# Designing a nanobody against a RelE/ParE family toxin

The target is a type II toxin-antitoxin system RelE/ParE family toxin from Pseudomonadota.

Target sequence: MTRSVEFKPAAQGDIAVAFAWYEAQRTGLGAEFLRAIATARDQLAHSADRYPVTRGVFRWIKLRRFPYALHFDIVADGVRVHACLHFRQSPTRWPGA

Starting nanobody, numbered sequentially along the chain: QVQLVESGGGLVQSGDSLRLSCTASGRTSDIILTGWYRQAPGKRRELVADITSGGRTSYADSVKGRFTISRDNTKDTVYLQMNSLKPEDTAVYYCNAITLSNLRQYWGKGTQVTVSS

Computed backbone of the complex, before any changes:
Amino acid sequence: MTRSVEFKPAAQGDIAVAFAWYEAQRTGLGAEFLRAIATARDQLAHSADRYPVTRGVFRWIKLRRFPYALHFDIVADGVRVHACLHFRQSPTRWPGA
Amino acid sequence: QVQLVESGGGLVQSGDSLRLSCTASGRTSDIILTGWYRQAPGKRRELVADITSGGRTSYADSVKGRFTISRDNTKDTVYLQMNSLKPEDTAVYYCNAITLSNLRQYWGKGTQVTVSS
């Protein structure tokens, strides 16, 4: 059975900022970034509990080809994605910090 | 939710043109990316072209200059104009959309394009 996956407003904002940056670098690169997120979202829908808790209740999954991770928690009937952060961003910006 | 229906496939001769349509229904204002993929027998599904909600397009190298993706927002329809078709363009063509609220992918059932030499 699959879990619902919700992207919280902060995560949507993170994605929008990164998308705009990648589109400015090369036409089509933002689309590739969105596809990497969609792939990770599908993995969370099926297998979120495979990703260990790293801080408080939060877990993360890294994107294919891009130096970003989705930070999420698991709740009774779903997954909540709280942030999409570049690896070089400070750990203090991780959810729960 | 989004549903996607492709149409416009068929059998054509090398050098011919064909226009595919992908019509979306449901929460179509949530779509941020629509793309055309294709899959030939025995091959992996590959991206052909895509268009963002902002109108930016991109193309696979194998189709640049021959294929054009476009969108008609009044009909919730994305088109793939395929010119100068070659036998290697033979495939099932699939429409794909990604929605912003959940970053989920949606797929159509596909439409067959066959290009004879």

All structures and binding effects here are computed estimates that have not been tested experimentally.

## Design 1: p.Asn102Tyr

Problem: True or false: with p.Asn102Tyr in CDR3, the nanobody binds less tightly than the starting design.

Solution: True, it is predicted to bind far less tightly. Asn102 only grazes the target's Val5, Phe7 and Arg41, yet with tyrosine there the complex cannot be modeled reliably. The site may lack room for a ring. Asn102 stays.

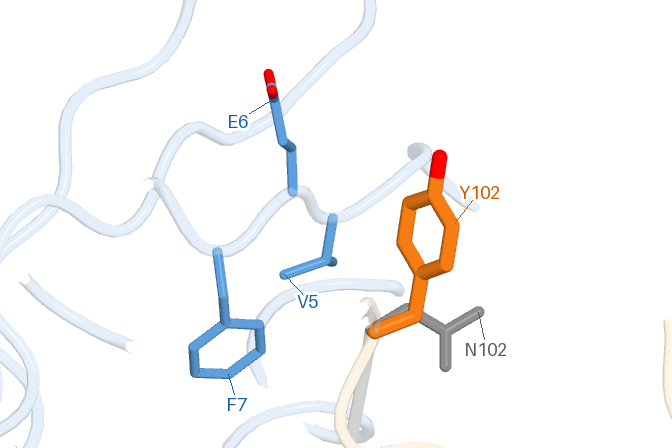
The p.Asn102Tyr change near target Val5, Glu6 and Phe7, with the old side chain gray, the new one orange and target residues blue. Each close-up shows one of several predicted models, with close polar atoms joined by dashes; some don't hold up in repeat predictions, and the text doesn't count them.

## Design 2: p.Asp50Phe

Problem: What would you expect p.Asp50Phe, in CDR2, to do to binding, if anything?

Solution: Weaken it, the prediction says. Asp50 forms a salt bridge with the target's Arg35. Phenylalanine has no charge to offer and finds no lasting contact, and the nanobody docks differently. The salt bridge probably helps set its orientation, so Asp50 remains.

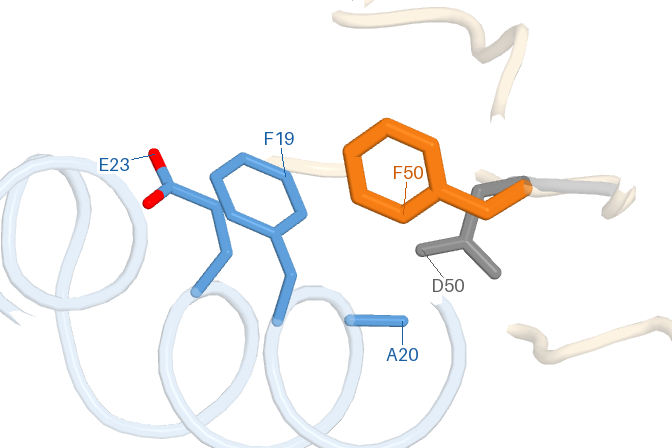
The p.Asp50Phe change near target Phe19, Ala20 and Glu23, with the old binder overlaid on the new pose.

## Design 3: p.Gln105Glu

Problem: How would you rate p.Gln105Glu, in CDR3, for binding?

Solution: Beneficial, as modeled. Both side chains rest against the target's Ala38, but glutamate also brings a negative charge close to the target's Asp42. That should be unfavorable, so the contacts do not explain the gain. The change enters the working design.

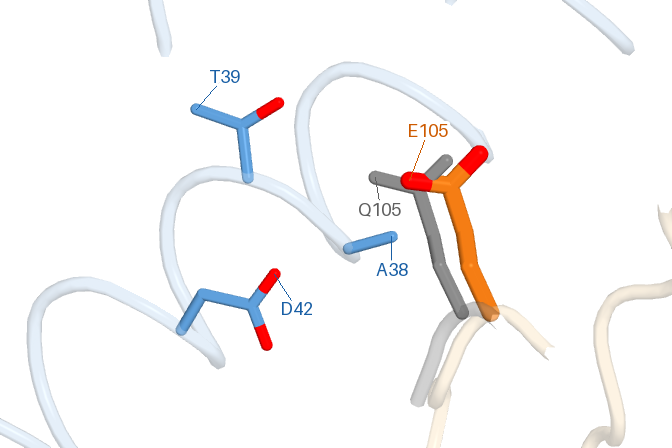
The p.Gln105Glu change with target Ala38, Thr39 and Asp42.

## Design 4: p.Arg104Glu

Problem: True or false: p.Arg104Glu, in CDR3, loosens the working design's hold on the target.

Solution: True, predicted binding is much weaker. Arg104 lies against the target's Arg41 despite their shared positive charge. Glutamate keeps that packing and adds a salt bridge. The nanobody's Asn102 also gains a backbone hydrogen bond to Arg41, and its Glu105 is no longer close to target Asp42. All this looks favorable and leaves the loss unexplained. Arg104 is retained.

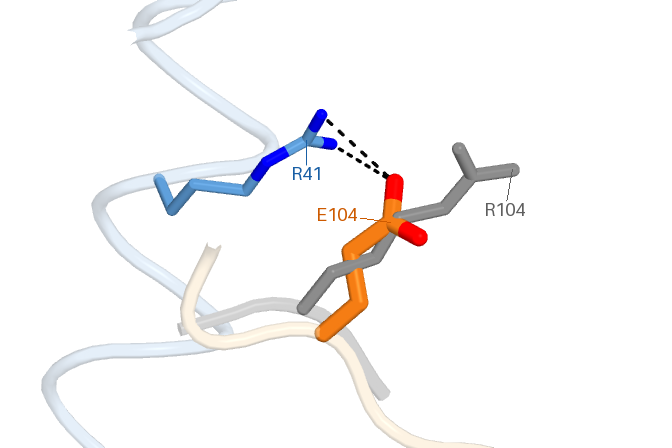
The p.Arg104Glu change beside target Arg41.

## Design 5: p.Leu103Phe

Problem: What effect on binding, if any, do you expect from p.Leu103Phe in CDR3?

Solution: It is predicted to strengthen binding. Leu103 sits against a hydrophobic patch formed by the target's Phe7, on a strand, and Ile15 and Ile37, on helices. Phenylalanine keeps these contacts and reaches target Leu34, probably filling the patch more completely.

Elsewhere, the nanobody's Ile98 trades target Leu34 for Ala38, its Thr52 leaves target Phe19, and its Glu105 is no longer near target Asp42. Phe103 is carried forward.

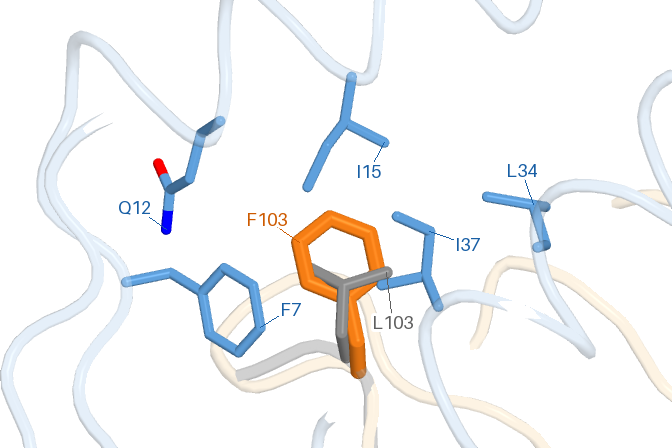
The p.Leu103Phe change among target Phe7, Gln12, Ile15, Leu34 and Ile37.

## Design 6: p.Asp50Trp

Problem: Rate p.Asp50Trp, in CDR2, as a change to binding.

Solution: Very harmful, by prediction. Asp50's salt bridge to the target's Arg35 disappears, and the nanobody adopts another pose in which tryptophan meets target Val17. As with phenylalanine, an aromatic ring seems a poor substitute for the charge pair, although its bulk may also matter. Asp50 stays.

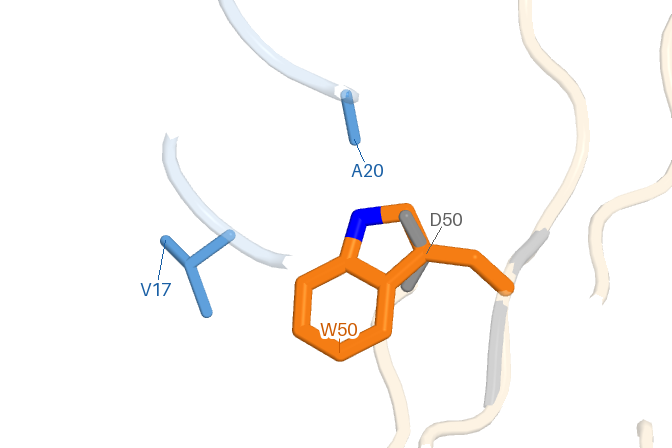
The p.Asp50Trp change near target Val17 and Ala20, with the old binder overlaid on the new pose.

## Design 7: p.Leu100Trp

Problem: True or false: the p.Leu100Trp variant, altered in CDR3, binds less tightly than the working design.

Solution: False; it is predicted to bind more tightly. Leu100 merely brushes the target's Gln12, whereas tryptophan lies against Ile15 and Ala16 on that helix. The nanobody's Leu33 and Leu47 lose their packing with target Arg35, and its Tyr37 loses a hydrogen bond to the same residue. Covering more hydrophobic surface apparently outweighs those losses, and Trp100 joins the working design.

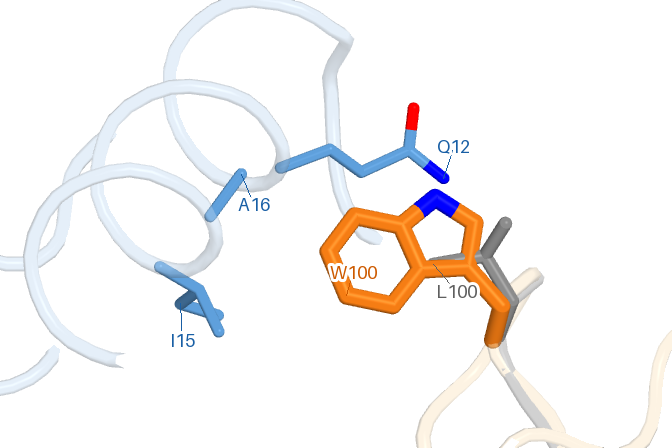
The p.Leu100Trp change with target Gln12, Ile15 and Ala16.

## Design 8: p.Phe103Thr

Problem: What would p.Phe103Thr, in CDR3, do to the strength of binding?

Solution: Greatly reduce it, according to the model. Phe103 nestles among the target's Phe7, Ile15, Leu34 and Ile37, while the threonine variant has no dependable docking position. Threonine is probably too short and polar to cover this patch. Phe103 is kept.

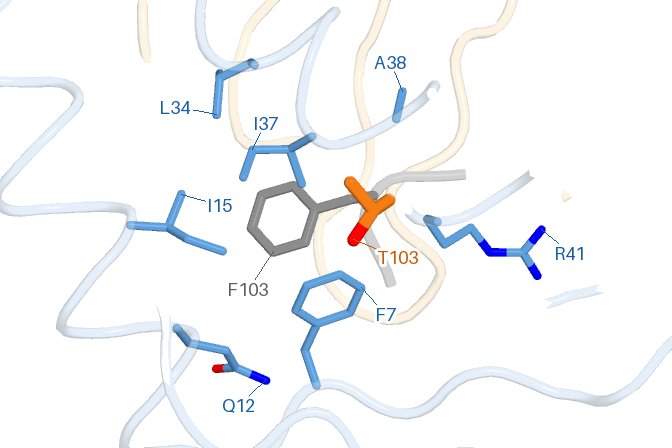
The p.Phe103Thr change with target Phe7, Ile15, Leu34, Ile37 and neighboring residues.

## Design 9: p.Arg104Lys

Problem: How does p.Arg104Lys, in CDR3, rate for binding?

Solution: Neutral, as predicted binding hardly moves. Like arginine, lysine runs alongside the target's Arg41 with a positive charge nearby, although the nanobody's Trp100 loses touch with target Ile15. Either long, basic side chain appears acceptable. The working design keeps Arg104.

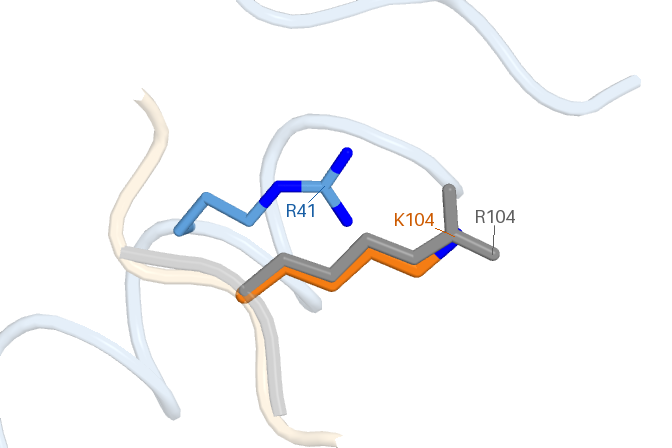
The p.Arg104Lys change beside target Arg41.

## Design 10: p.Arg104Pro

Problem: True or false: p.Arg104Pro, in CDR3, makes the working design bind less tightly.

Solution: True, and the predicted loss is large. Arginine lies along the target's Arg41, but proline yields no trustworthy pose. It removes the long side chain and restricts the backbone, which might disturb the nanobody's neighboring Phe103. The change is dropped.

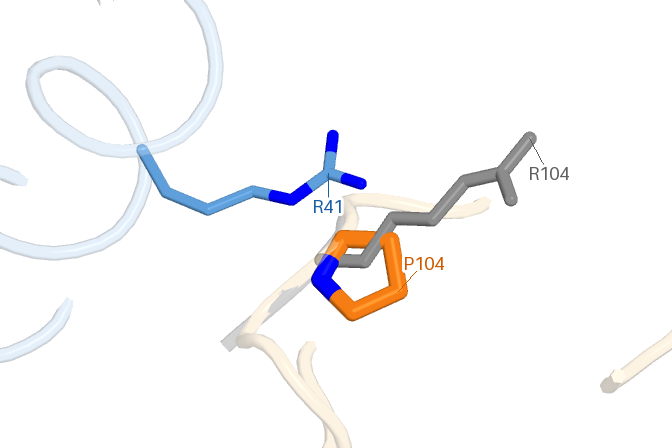
The p.Arg104Pro change near target Arg41, with the variant overlaid on the earlier design's pose.

## Design 11: p.Phe103Leu

Problem: With Trp100 now in CDR3, what do you expect from the reversion p.Phe103Leu?

Solution: Weaker predicted binding. Leucine still touches the target's Phe7 and Ile37 but misses Ile15 and Leu34, which phenylalanine reaches. The nanobody's Leu33 also loses target Leu34, while its Leu33, Tyr37 and Leu47 regain their contacts with target Arg35. Filling the hydrophobic patch seems to matter more than those recovered contacts, and Phe103 stays.

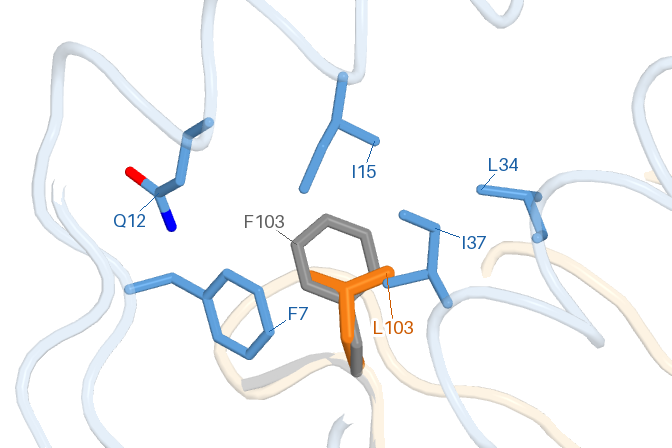
The p.Phe103Leu change among target Phe7, Gln12, Ile15, Leu34 and Ile37.

## Design 12: p.Arg104Trp

Problem: Rate the effect of p.Arg104Trp, in CDR3, on binding.

Solution: Strongly harmful, in the model. Tryptophan preserves the packing against the target's Arg41 and removes the pairing of like charges, so the contacts offer no explanation. Taken with glutamate, lysine and proline, the result suggests that this position needs length, flexibility and positive charge. Arg104 remains.

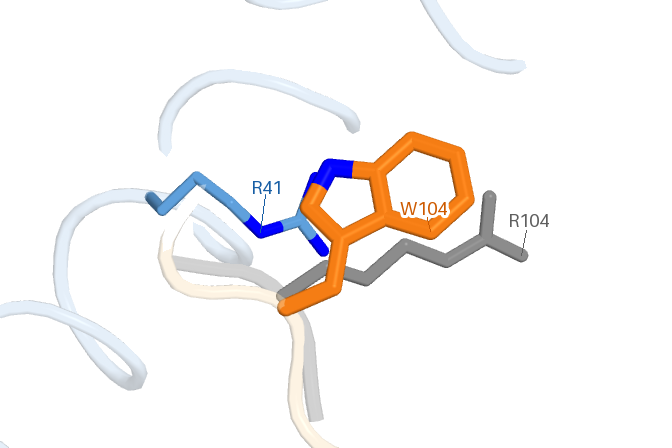
The p.Arg104Trp change beside target Arg41.

## Design 13: p.Glu105Lys

Problem: True or false: the p.Glu105Lys variant, altered in CDR3, binds less tightly than the working design.

Solution: True, its predicted binding is weaker. Lysine keeps glutamate's contact with the target's Ala38 and adds a hydrogen bond to target Thr39, which does not account for a loss. Since glutamate also outperforms glutamine, negative charge may suit this arginine-bearing target helix. Glu105 is retained.

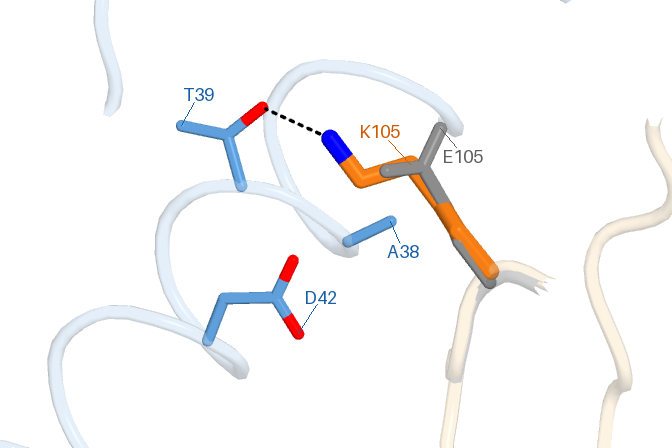
The p.Glu105Lys change with target Ala38, Thr39 and Asp42.

## Design 14: p.Asn102Ser

Problem: What, if anything, would you expect p.Asn102Ser in CDR3 to do to binding?

Solution: Next to nothing, by prediction. Asparagine skims the target's Val5, Phe7 and Arg41, and serine skims Phe7 and Arg41. The nanobody's Trp100 loses target Ile15, and its Ser101 loses a backbone hydrogen bond to target Gln12, at no evident cost. Given the tyrosine result, small size may be what counts here. Asn102 stays.

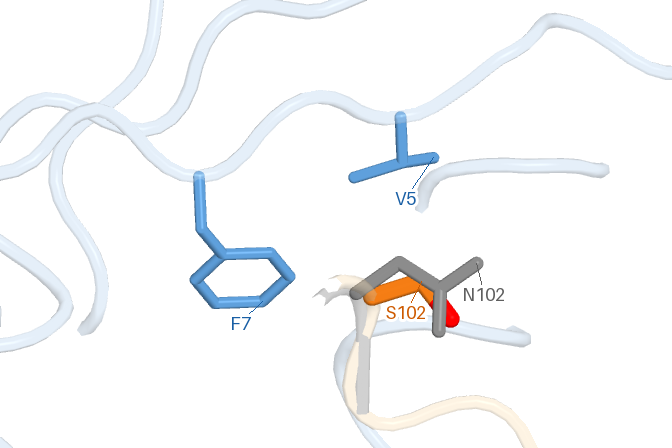
The p.Asn102Ser change near target Val5 and Phe7.

## Design 15: p.Phe103Gln

Problem: How would you rate p.Phe103Gln, in CDR3, as a change to binding?

Solution: Severely harmful, as computed. Phenylalanine covers the target's Phe7, Ile15, Leu34 and Ile37, whereas glutamine leaves the nanobody without a convincing pose. Glutamine is longer than threonine yet also fares badly, suggesting that the patch needs hydrophobic character as well as reach. Phe103 remains.

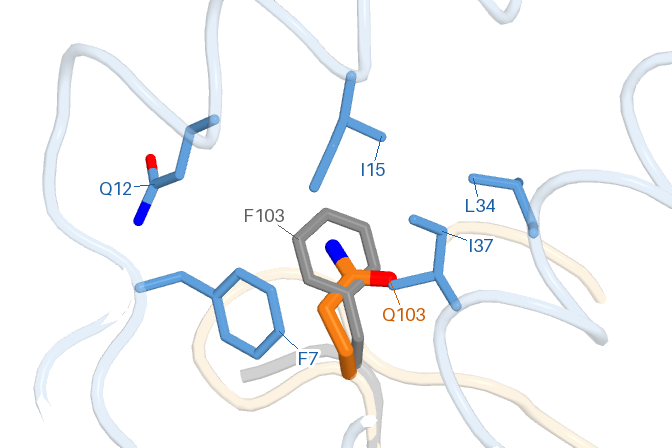
The p.Phe103Gln change with target Phe7, Gln12, Ile15, Leu34 and Ile37.

## Design 16: p.Arg56Lys

Problem: True or false: p.Arg56Lys, in CDR2, leaves the nanobody binding less tightly than the working design.

Solution: False; predicted binding is roughly equal. Arg56, which pairs with the target's Glu23 in the starting design, now hydrogen-bonds to Thr27 in a target loop. Lysine gives up that bond and only brushes Glu23, so the bond probably contributes little. Arg56 is kept.

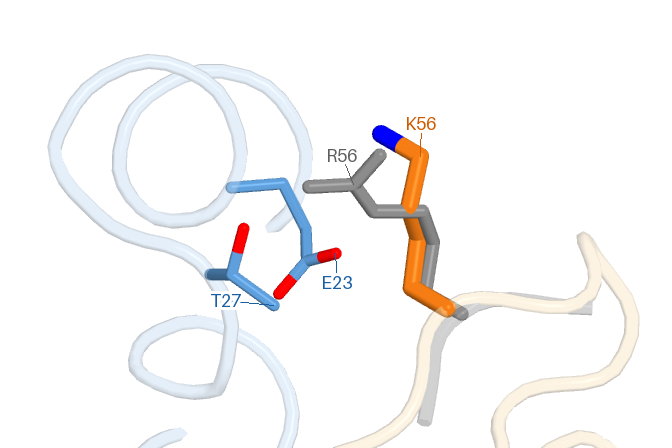
The p.Arg56Lys change with target Glu23 and Thr27.

## The resulting nanobody

The best design overall is Design 7, which carries p.Leu100Trp, p.Leu103Phe and p.Gln105Glu. It is predicted to bind far better than the starting nanobody, with a confidently modeled interface.

Final sequence: QVQLVESGGGLVQSGDSLRLSCTASGRTSDIILTGWYRQAPGKRRELVADITSGGRTSYADSVKGRFTISRDNTKDTVYLQMNSLKPEDTAVYYCNAITWSNFREYWGKGTQVTVSS

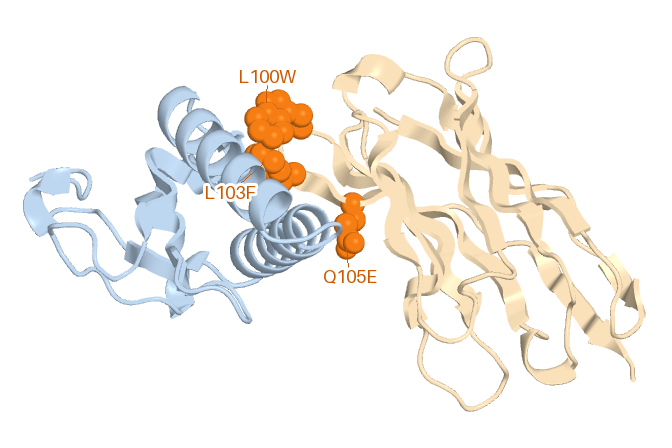
The final complex, with the target pale blue, the binder pale orange and side chains that differ from the start as orange spheres.

## What this target wants from a binder

The predictions favor large hydrophobic side chains at two CDR3 positions: phenylalanine at 103, against the target's Phe7, Ile15, Leu34 and Ile37, and tryptophan at 100, over its Ile15 and Ala16. The nanobody's Ile32, Leu33 and Ile98 add packing along the target helix from Ala31 to Ala38, though their contributions are untested.

Around this core, the predictions favor aspartate at nanobody position 50 to pair with target Arg35, arginine or lysine at 104 beside target Arg41, and glutamate at 105 against target Ala38. Position 102 accepts a small polar residue, and 56 accepts arginine or lysine.

They argue against polar residues at 103, aromatic rings at 50, tyrosine at 102, lysine at 105, and glutamate, proline or tryptophan at 104, even where such a change adds a salt bridge or hydrogen bond.